Side-chain changes at an antibody interface with acylphosphatase

The starting design is an antibody Fv set against an acylphosphatase from Roseobacteraceae. Its structures are models, and every effect on binding described here comes from calculation rather than experiment.

Target: MTRPIATEARIRGRVQGVAFRAWTQAQAEKQELRGWVTNNPDGSVSALFVGPKAIVDDMVAQLWGGPGAAVVEDVAAREVDIPAELPEVFMILR

Starting design: VH: EVQLVESGGGLVQPGGSLRLSCAASGFTISSYNMHWVRQAPGKGLEWVAYIYLNLGFKSYADSVKGRFTISADTSKNTAYLQMNSLRAEDTAVYYCARDVWTLDHEDVYWGQGTLVTVSS VL: DIQMTQSPSSLSASVGDRVTITCRASQSVKDDLAWYQQKPGKAPKLLIYSASNLQSGVPSRFSGSRSGTDFTLTISSLQPEDFATYYCQQEYYDTATFGQGTKVEIK

Here is the predicted structure of the unmutated complex.
Amino acid sequence: MTRPIATEARIRGRVQGVAFRAWTQAQAEKQELRGWVTNNPDGSVSALFVGPKAIVDDMVAQLWGGPGAAVVEDVAAREVDIPAELPEVFMILR
Amino acid sequence: EVQLVESGGGLVQPGGSLRLSCAASGFTISSYNMHWVRQAPGKGLEWVAYIYLNLGFKSYADSVKGRFTISADTSKNTAYLQMNSLRAEDTAVYYCARDVWTLDHEDVYWGQGTLVTVSS
Amino acid sequence: DIQMTQSPSSLSASVGDRVTITCRASQSVKDDLAWYQQKPGKAPKLLIYSASNLQSGVPSRFSGSRSGTDFTLTISSLQPEDFATYYCQQEYYDTATFGQGTKVEIK
């Protein structure tokens, strides 16, 4: 039967310093997804999205657009096990 | 041993209400995807609703939206289906089911079903 | 809700026949399709998940395949215990829709 899933994504390009994390959080909240987004030391962004399969897939597809100042060059995504603990709301991690 | 036991079915008039219970043992319902599936006599399976309590996800079939409410009580390890504004087409055996899912494997555990008859 | 259309609604076949049941989704469900078997008076039994993965304990004469939005359940050599009704179910969208079922009768 249907179930929620968890997908990790890594976003590469000009994606830091362009409000990418704030934009991601706003989209995920609008779609009622759980998870997090964070900046990586190498200039990429990582995110986890947890929710219904079709909604998670749509969120990952939206990452290619990003906020207006972003230039997204790659989105690599894979399904992972749902973590034992998740923030109650979609969070930006440091 | 995993077990699901449905109860609360019976005869009800159109426009009436019933609450079905799905008592679970051998696992904690809050961590699993719990479903209601119904089958009218001599007819096919119809998915009704699911709840994944720990993450707060719920969904309903269009045929029951606004009339049925799925819920769960972790202290009683029980899922519920509140059925309001019942219609003759809601007459069915109602099953609860637990969907166990890994990245590469699915298994489904079913209860025995409980009969709901909506008739004048 | 997404529609799942099964074909045929019923069929009769002899022991040893190859039986094919189809299921069409009204839009893409990826590979997220299950096949269930149900015998009278019993809860359904999962046969195949993710379009083609055989559930543990299910005989190897059962197989599933996908071509786009078309899915197929095949029984390579029908046995007397395969008398049942078969349902597809999409597992991609949040409304777990079943097909209407296919009744298989053994002559």

Numbering is sequential along each chain. Antibody residues are marked heavy or light, and all others belong to the target. The target's N-terminus reaches between the two chains, where Met1 meets heavy His35, Val37, Asp99 and Trp110 and light Gln89 and Glu91. On one side, CDR-H2 covers Pro4, Val50 and the loop bearing Ile82 and Leu86. On the other, the light chain meets the helix carrying Lys53, Ala54 and Asp57. Each trial is compared with the parent, the best design up to that point.

(1) Heavy F57V with light D94H and A96N is predicted to destabilize the complex severely. In the parent, heavy Phe57 in CDR-H2 spreads over Pro4, Val50, Gly51 and Pro52, while light Asp94 and Ala96 touch Pro52 and Thr2. Valine probably covers less of that nonpolar patch, but the variant cannot be placed reliably and no single change can be blamed.

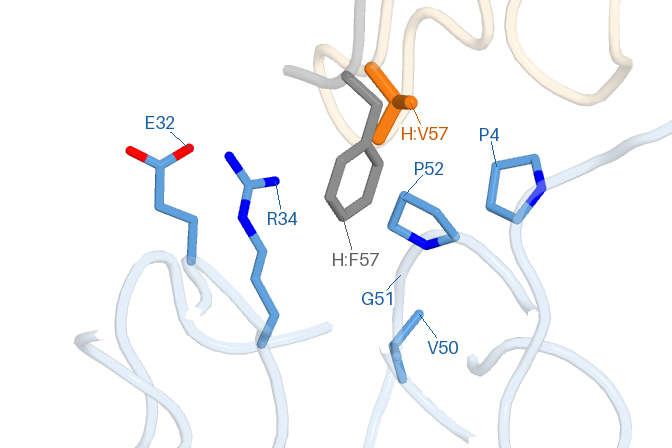
Heavy F57V near target Pro4, Val50, Gly51 and Pro52, with the old side chain gray, the new one orange and target residues blue. The close-ups each come from a single predicted structure, whose polar contacts are dashed; the text goes by what most predictions agree on, which may be fewer bonds.

(2) Heavy L55Y with light D32N and Q89R ranks far lower and yields no dependable pose. Heavy Leu55 lies against Ile82 and Leu86, where tyrosine may be too bulky. Light Asn32 lacks the charge for the parent's salt bridge to Lys53, and light Arg89 would bring a long cation beside the greasy Met1 side chain.

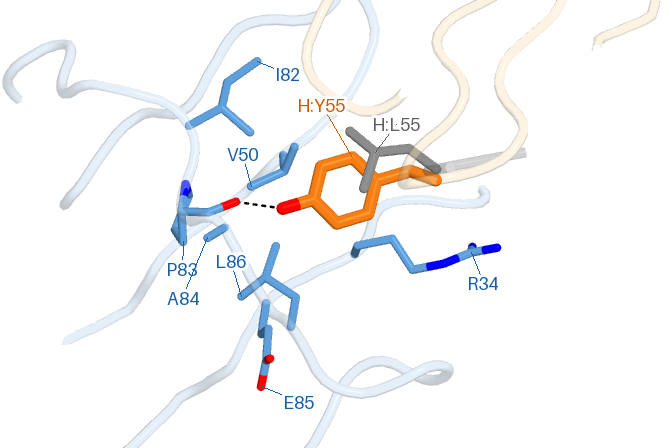
Heavy L55Y beside target Arg34, Ile82 and Leu86.

(3) Light E91P and Y92P, neighbors in CDR-L3, are predicted to bind much worse, with the binding geometry left uncertain. Light Glu91 hydrogen-bonds to Met1 and Thr2, and light Tyr92 lies along the helix, bonding to Asp57. Consecutive prolines remove both polar side chains and may distort the loop.

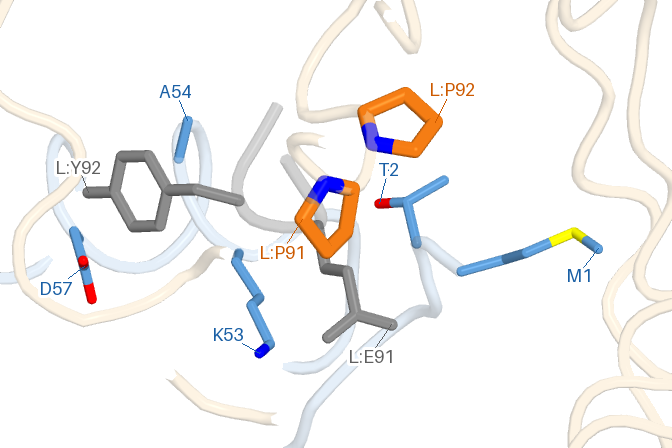
Light E91P and Y92P laid onto the parent's pose, near target Met1, Thr2, Lys53, Ala54 and Asp57.

(4) Heavy D99N with light E91Q leaves the ranking essentially unchanged, and the parent stays. Both amides still rest against Met1 but lose the acids' hydrogen bonds to its backbone, while light Gln89 gains one. These two charges therefore seem dispensable, perhaps because a neighbor compensates.

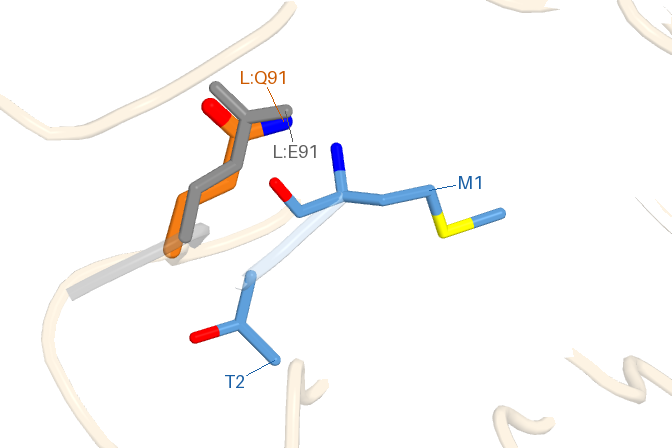
Light E91Q beside target Met1 and Thr2.

(5) Heavy F57S and light Y92D rank far below the parent. No trustworthy pose emerges, but the pair strips an aromatic ring from each flank of the interface. Serine offers the Pro4 and Val50 patch little surface, and the new aspartate could be repelled by target Asp57.

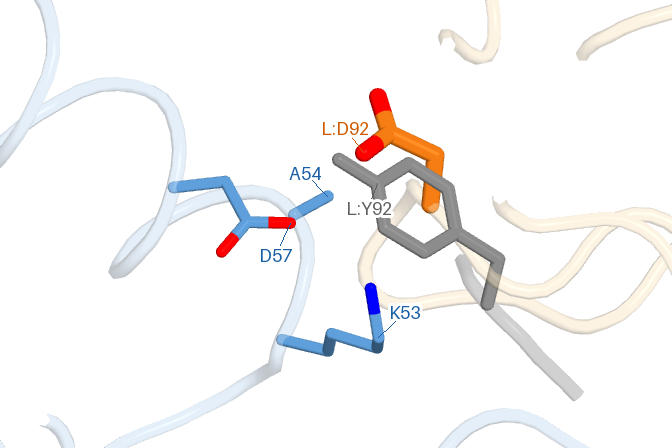
Light Y92D near target Lys53, Ala54 and Asp57.

(6) Heavy H105Y and E106Q, in CDR-H3, make no appreciable difference to predicted binding and are not kept. Neither histidine nor tyrosine at heavy 105 engages the target steadily. Heavy Gln106 only grazes Met1, where the glutamate bonded to the backbone, and heavy Phe57 gains contact with Arg34. The lost bond appears to matter little.

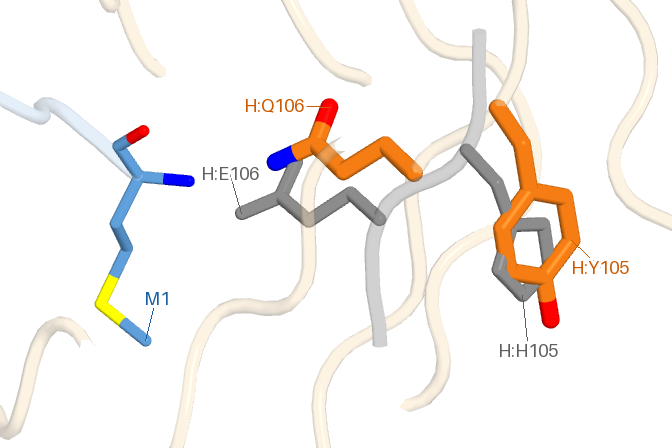
Heavy H105Y and E106Q, shown with target Met1.

(7) Heavy N54Q and L103K with light Q89Y are predicted to destabilize the complex greatly, leaving no credible placement. Heavy Asn54 only brushes Arg34, and heavy Leu103 lies against Glu79. A lysine there might pair with the acid, but any such benefit is not evident. Crowding of Met1 by light Tyr89 is one possible cause.

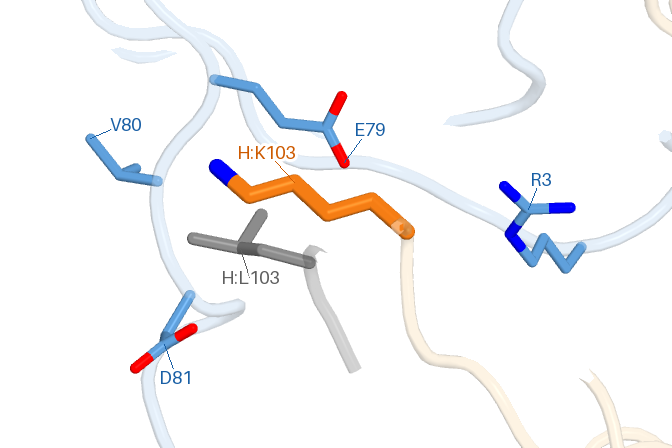
Heavy L103K near target Arg3, Glu79, Val80 and Asp81.

(8) With heavy Y50G and light Y92P, the design is predicted to bind far worse, and its pose is unresolved. Glycine removes the CDR-H2 ring that rests on Thr2, while proline removes the one along the helix. Both losses plausibly contribute.

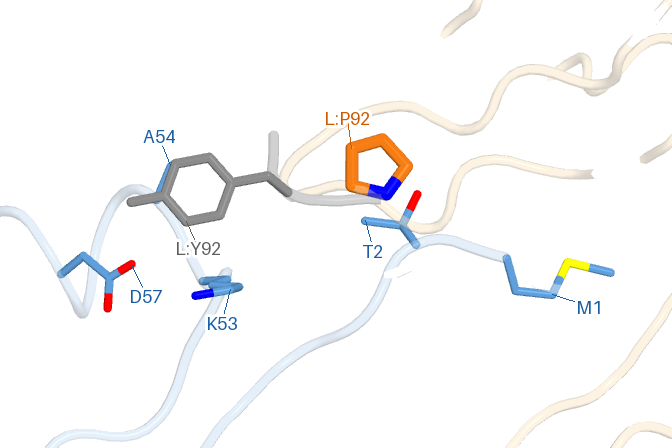
Light Y92P with target Met1, Thr2, Lys53, Ala54 and Asp57.

(9) Light E91V and D94L rank much lower, again without a reliable pose. Short, branched valine may fit against Met1 less well than light Glu91, and leucine replaces the acid beside Pro52. Making these two CDR-L3 positions nonpolar is evidently not enough.

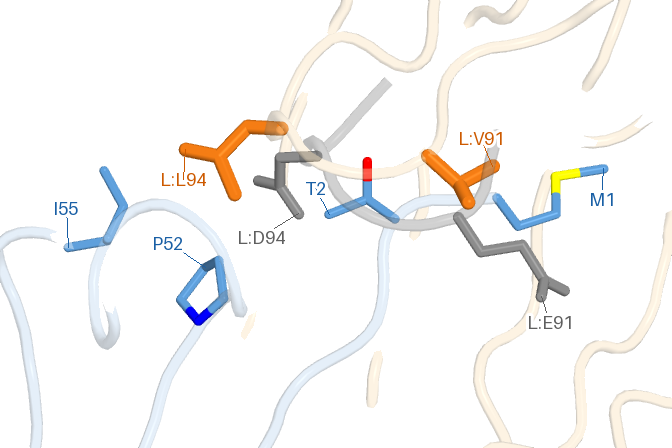
Light E91V and D94L near target Met1, Thr2, Pro52 and Ile55.

(10) Heavy V100T and W101M with light E91Y are predicted to stabilize the complex, and this design becomes the parent. Light Tyr91 sits against both Met1 and Thr2, without the glutamate's hydrogen bonds. Heavy Thr100 skims Arg3, which the valine did not steadily reach, and heavy Met101 trades the tryptophan's firm contact with Arg3 for slight ones with Arg3 and Ile82. Heavy Phe57 releases Pro52. An aromatic wall may suit the N-terminus better than an acid, although the three changes share the credit.

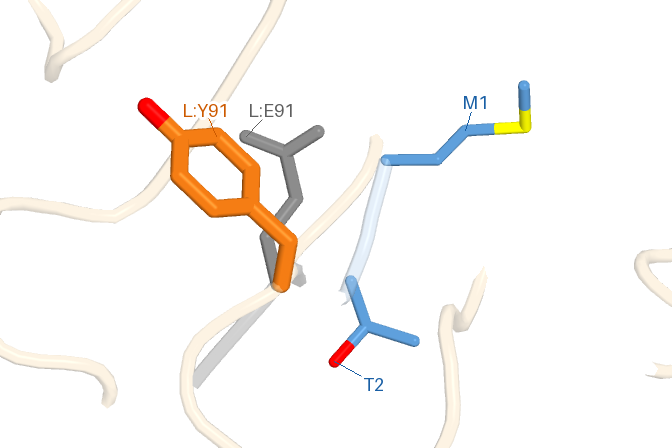
Light E91Y against target Met1 and Thr2.

(11) Heavy L55M and L103I with light Y92P are predicted to bind worse than the new parent. Heavy Met55 extends its contacts to Arg34, Val50 and Ile82, and heavy Ile103 keeps Glu79 and Val80 while adding a backbone bond to Asp81. Light Pro92, however, gives up Ala54 and Asp57 and scarcely reaches Lys53, whose salt bridge with light Asp32 also disappears. Losses along the helix seem to outweigh the heavy chain's gains.

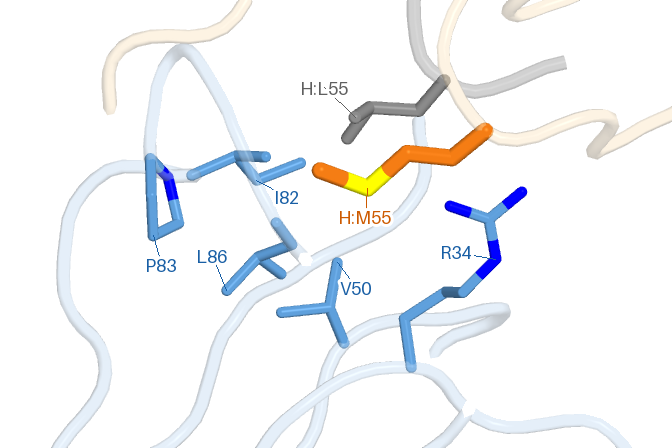
Heavy L55M among target Arg34, Val50, Ile82 and Leu86.

(12) Heavy N33V and E106Q rank higher, and both are carried forward. In CDR-H1, heavy Val33 rests on Arg3 as the asparagine did, perhaps better matching the arginine's aliphatic stem. Heavy 106 shifts from a faint contact with Met1 to one with Arg3. The contacts do little to explain the gain.

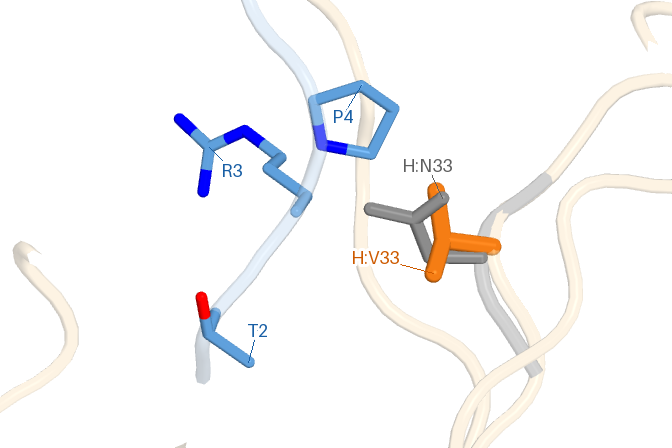
Heavy N33V beside target Thr2, Arg3 and Pro4.

(13) Heavy H35W and L103H are predicted to destabilize the complex sharply. Heavy His103 adds hydrogen bonds to Glu79 and Asp81, and heavy Trp35 still bonds to the Thr2 backbone. Yet Met1 loses its contacts with the framework's heavy Val37 and Trp110, along with its bond to heavy Asp99. The larger ring at heavy 35 probably keeps Met1 from seating deeply.

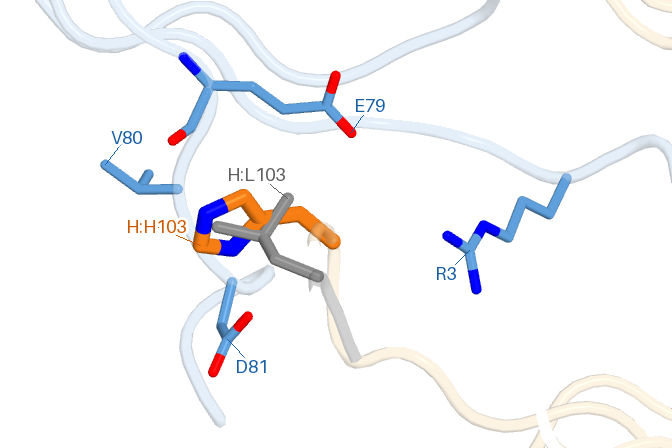
Heavy L103H near target Arg3, Glu79, Val80 and Asp81.

(14) Heavy G56Q and T100Q rank about level with the parent, which is retained. Heavy Gln56 drops the glycine's slight contact with Arg34, and heavy Gln100 grazes Arg3 as the threonine did. Both side chains appear peripheral.

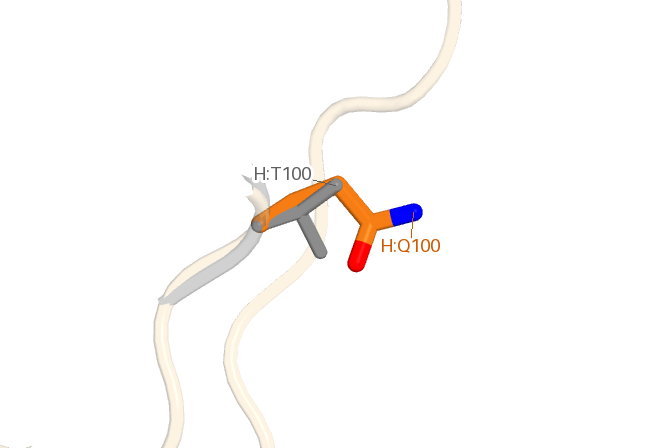
Heavy T100Q, with no target residue close enough to be drawn.

(15) Heavy D99N with light T95I is predicted to bind better, and both changes are kept. Heavy Asn99 preserves the bond to the Met1 backbone and now also nestles against that residue, while light 95 remains marginal to Thr2. Heavy Leu55 gains Ile82 and Glu85, heavy Thr100 forms a backbone bond to Arg3, and heavy Leu103 loses its bond to Asp81. A neutral amide may suit the enclosed site, but D99N brought no net gain in trial 4, so the benefit may depend on its companions.

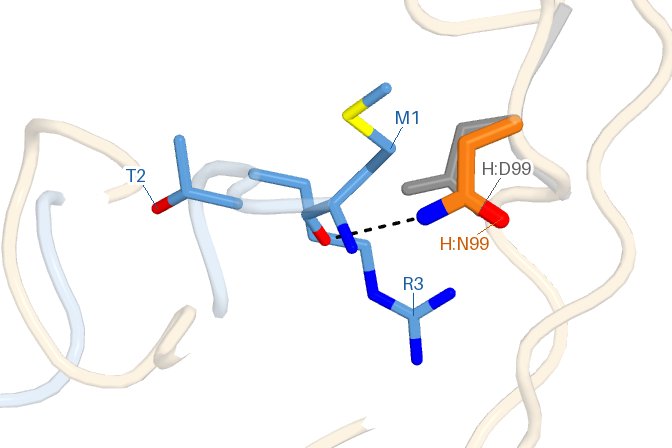
Heavy D99N beside target Met1, Thr2 and Arg3.

The design from trial 15 is the best overall, ranking far higher than the start with a confidently predicted interface. It carries heavy N33V, D99N, V100T, W101M and E106Q and light E91Y and T95I.

Final design: VH: EVQLVESGGGLVQPGGSLRLSCAASGFTISSYVMHWVRQAPGKGLEWVAYIYLNLGFKSYADSVKGRFTISADTSKNTAYLQMNSLRAEDTAVYYCARNTMTLDHQDVYWGQGTLVTVSS VL: DIQMTQSPSSLSASVGDRVTITCRASQSVKDDLAWYQQKPGKAPKLLIYSASNLQSGVPSRFSGSRSGTDFTLTISSLQPEDFATYYCQQYYYDIATFGQGTKVEIK

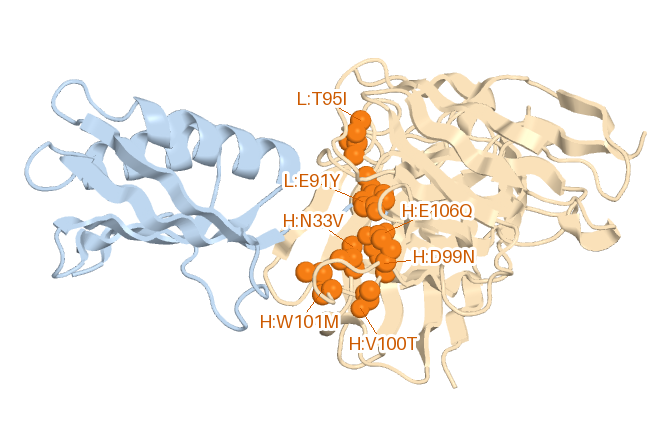
The final complex, with the target pale blue, the binder pale orange and side chains that differ from the start as orange spheres.

The predictions favor a binder that encloses the target's N-terminus. Met1 is best served by a deep pocket, with nonpolar heavy Val37 and Trp110, histidine at heavy 35, an aromatic ring at light 91, and amides at heavy 99, heavy 106 and light 89 bonding to its backbone. Heavy Tyr50, Val33 and Met101 continue the cover over Thr2 and Arg3. On the flanks, the favored designs keep hydrophobic heavy Phe57 and Leu55 over Pro4, Val50, Ile82 and Leu86, light Tyr92 along the helix, and acidic light Asp32 opposite Lys53. Although changes were only tested in groups, the predictions argue against larger residues at heavy 35 or light 89, proline in CDR-L3, and small replacements for heavy Tyr50, heavy Phe57 or light Tyr92.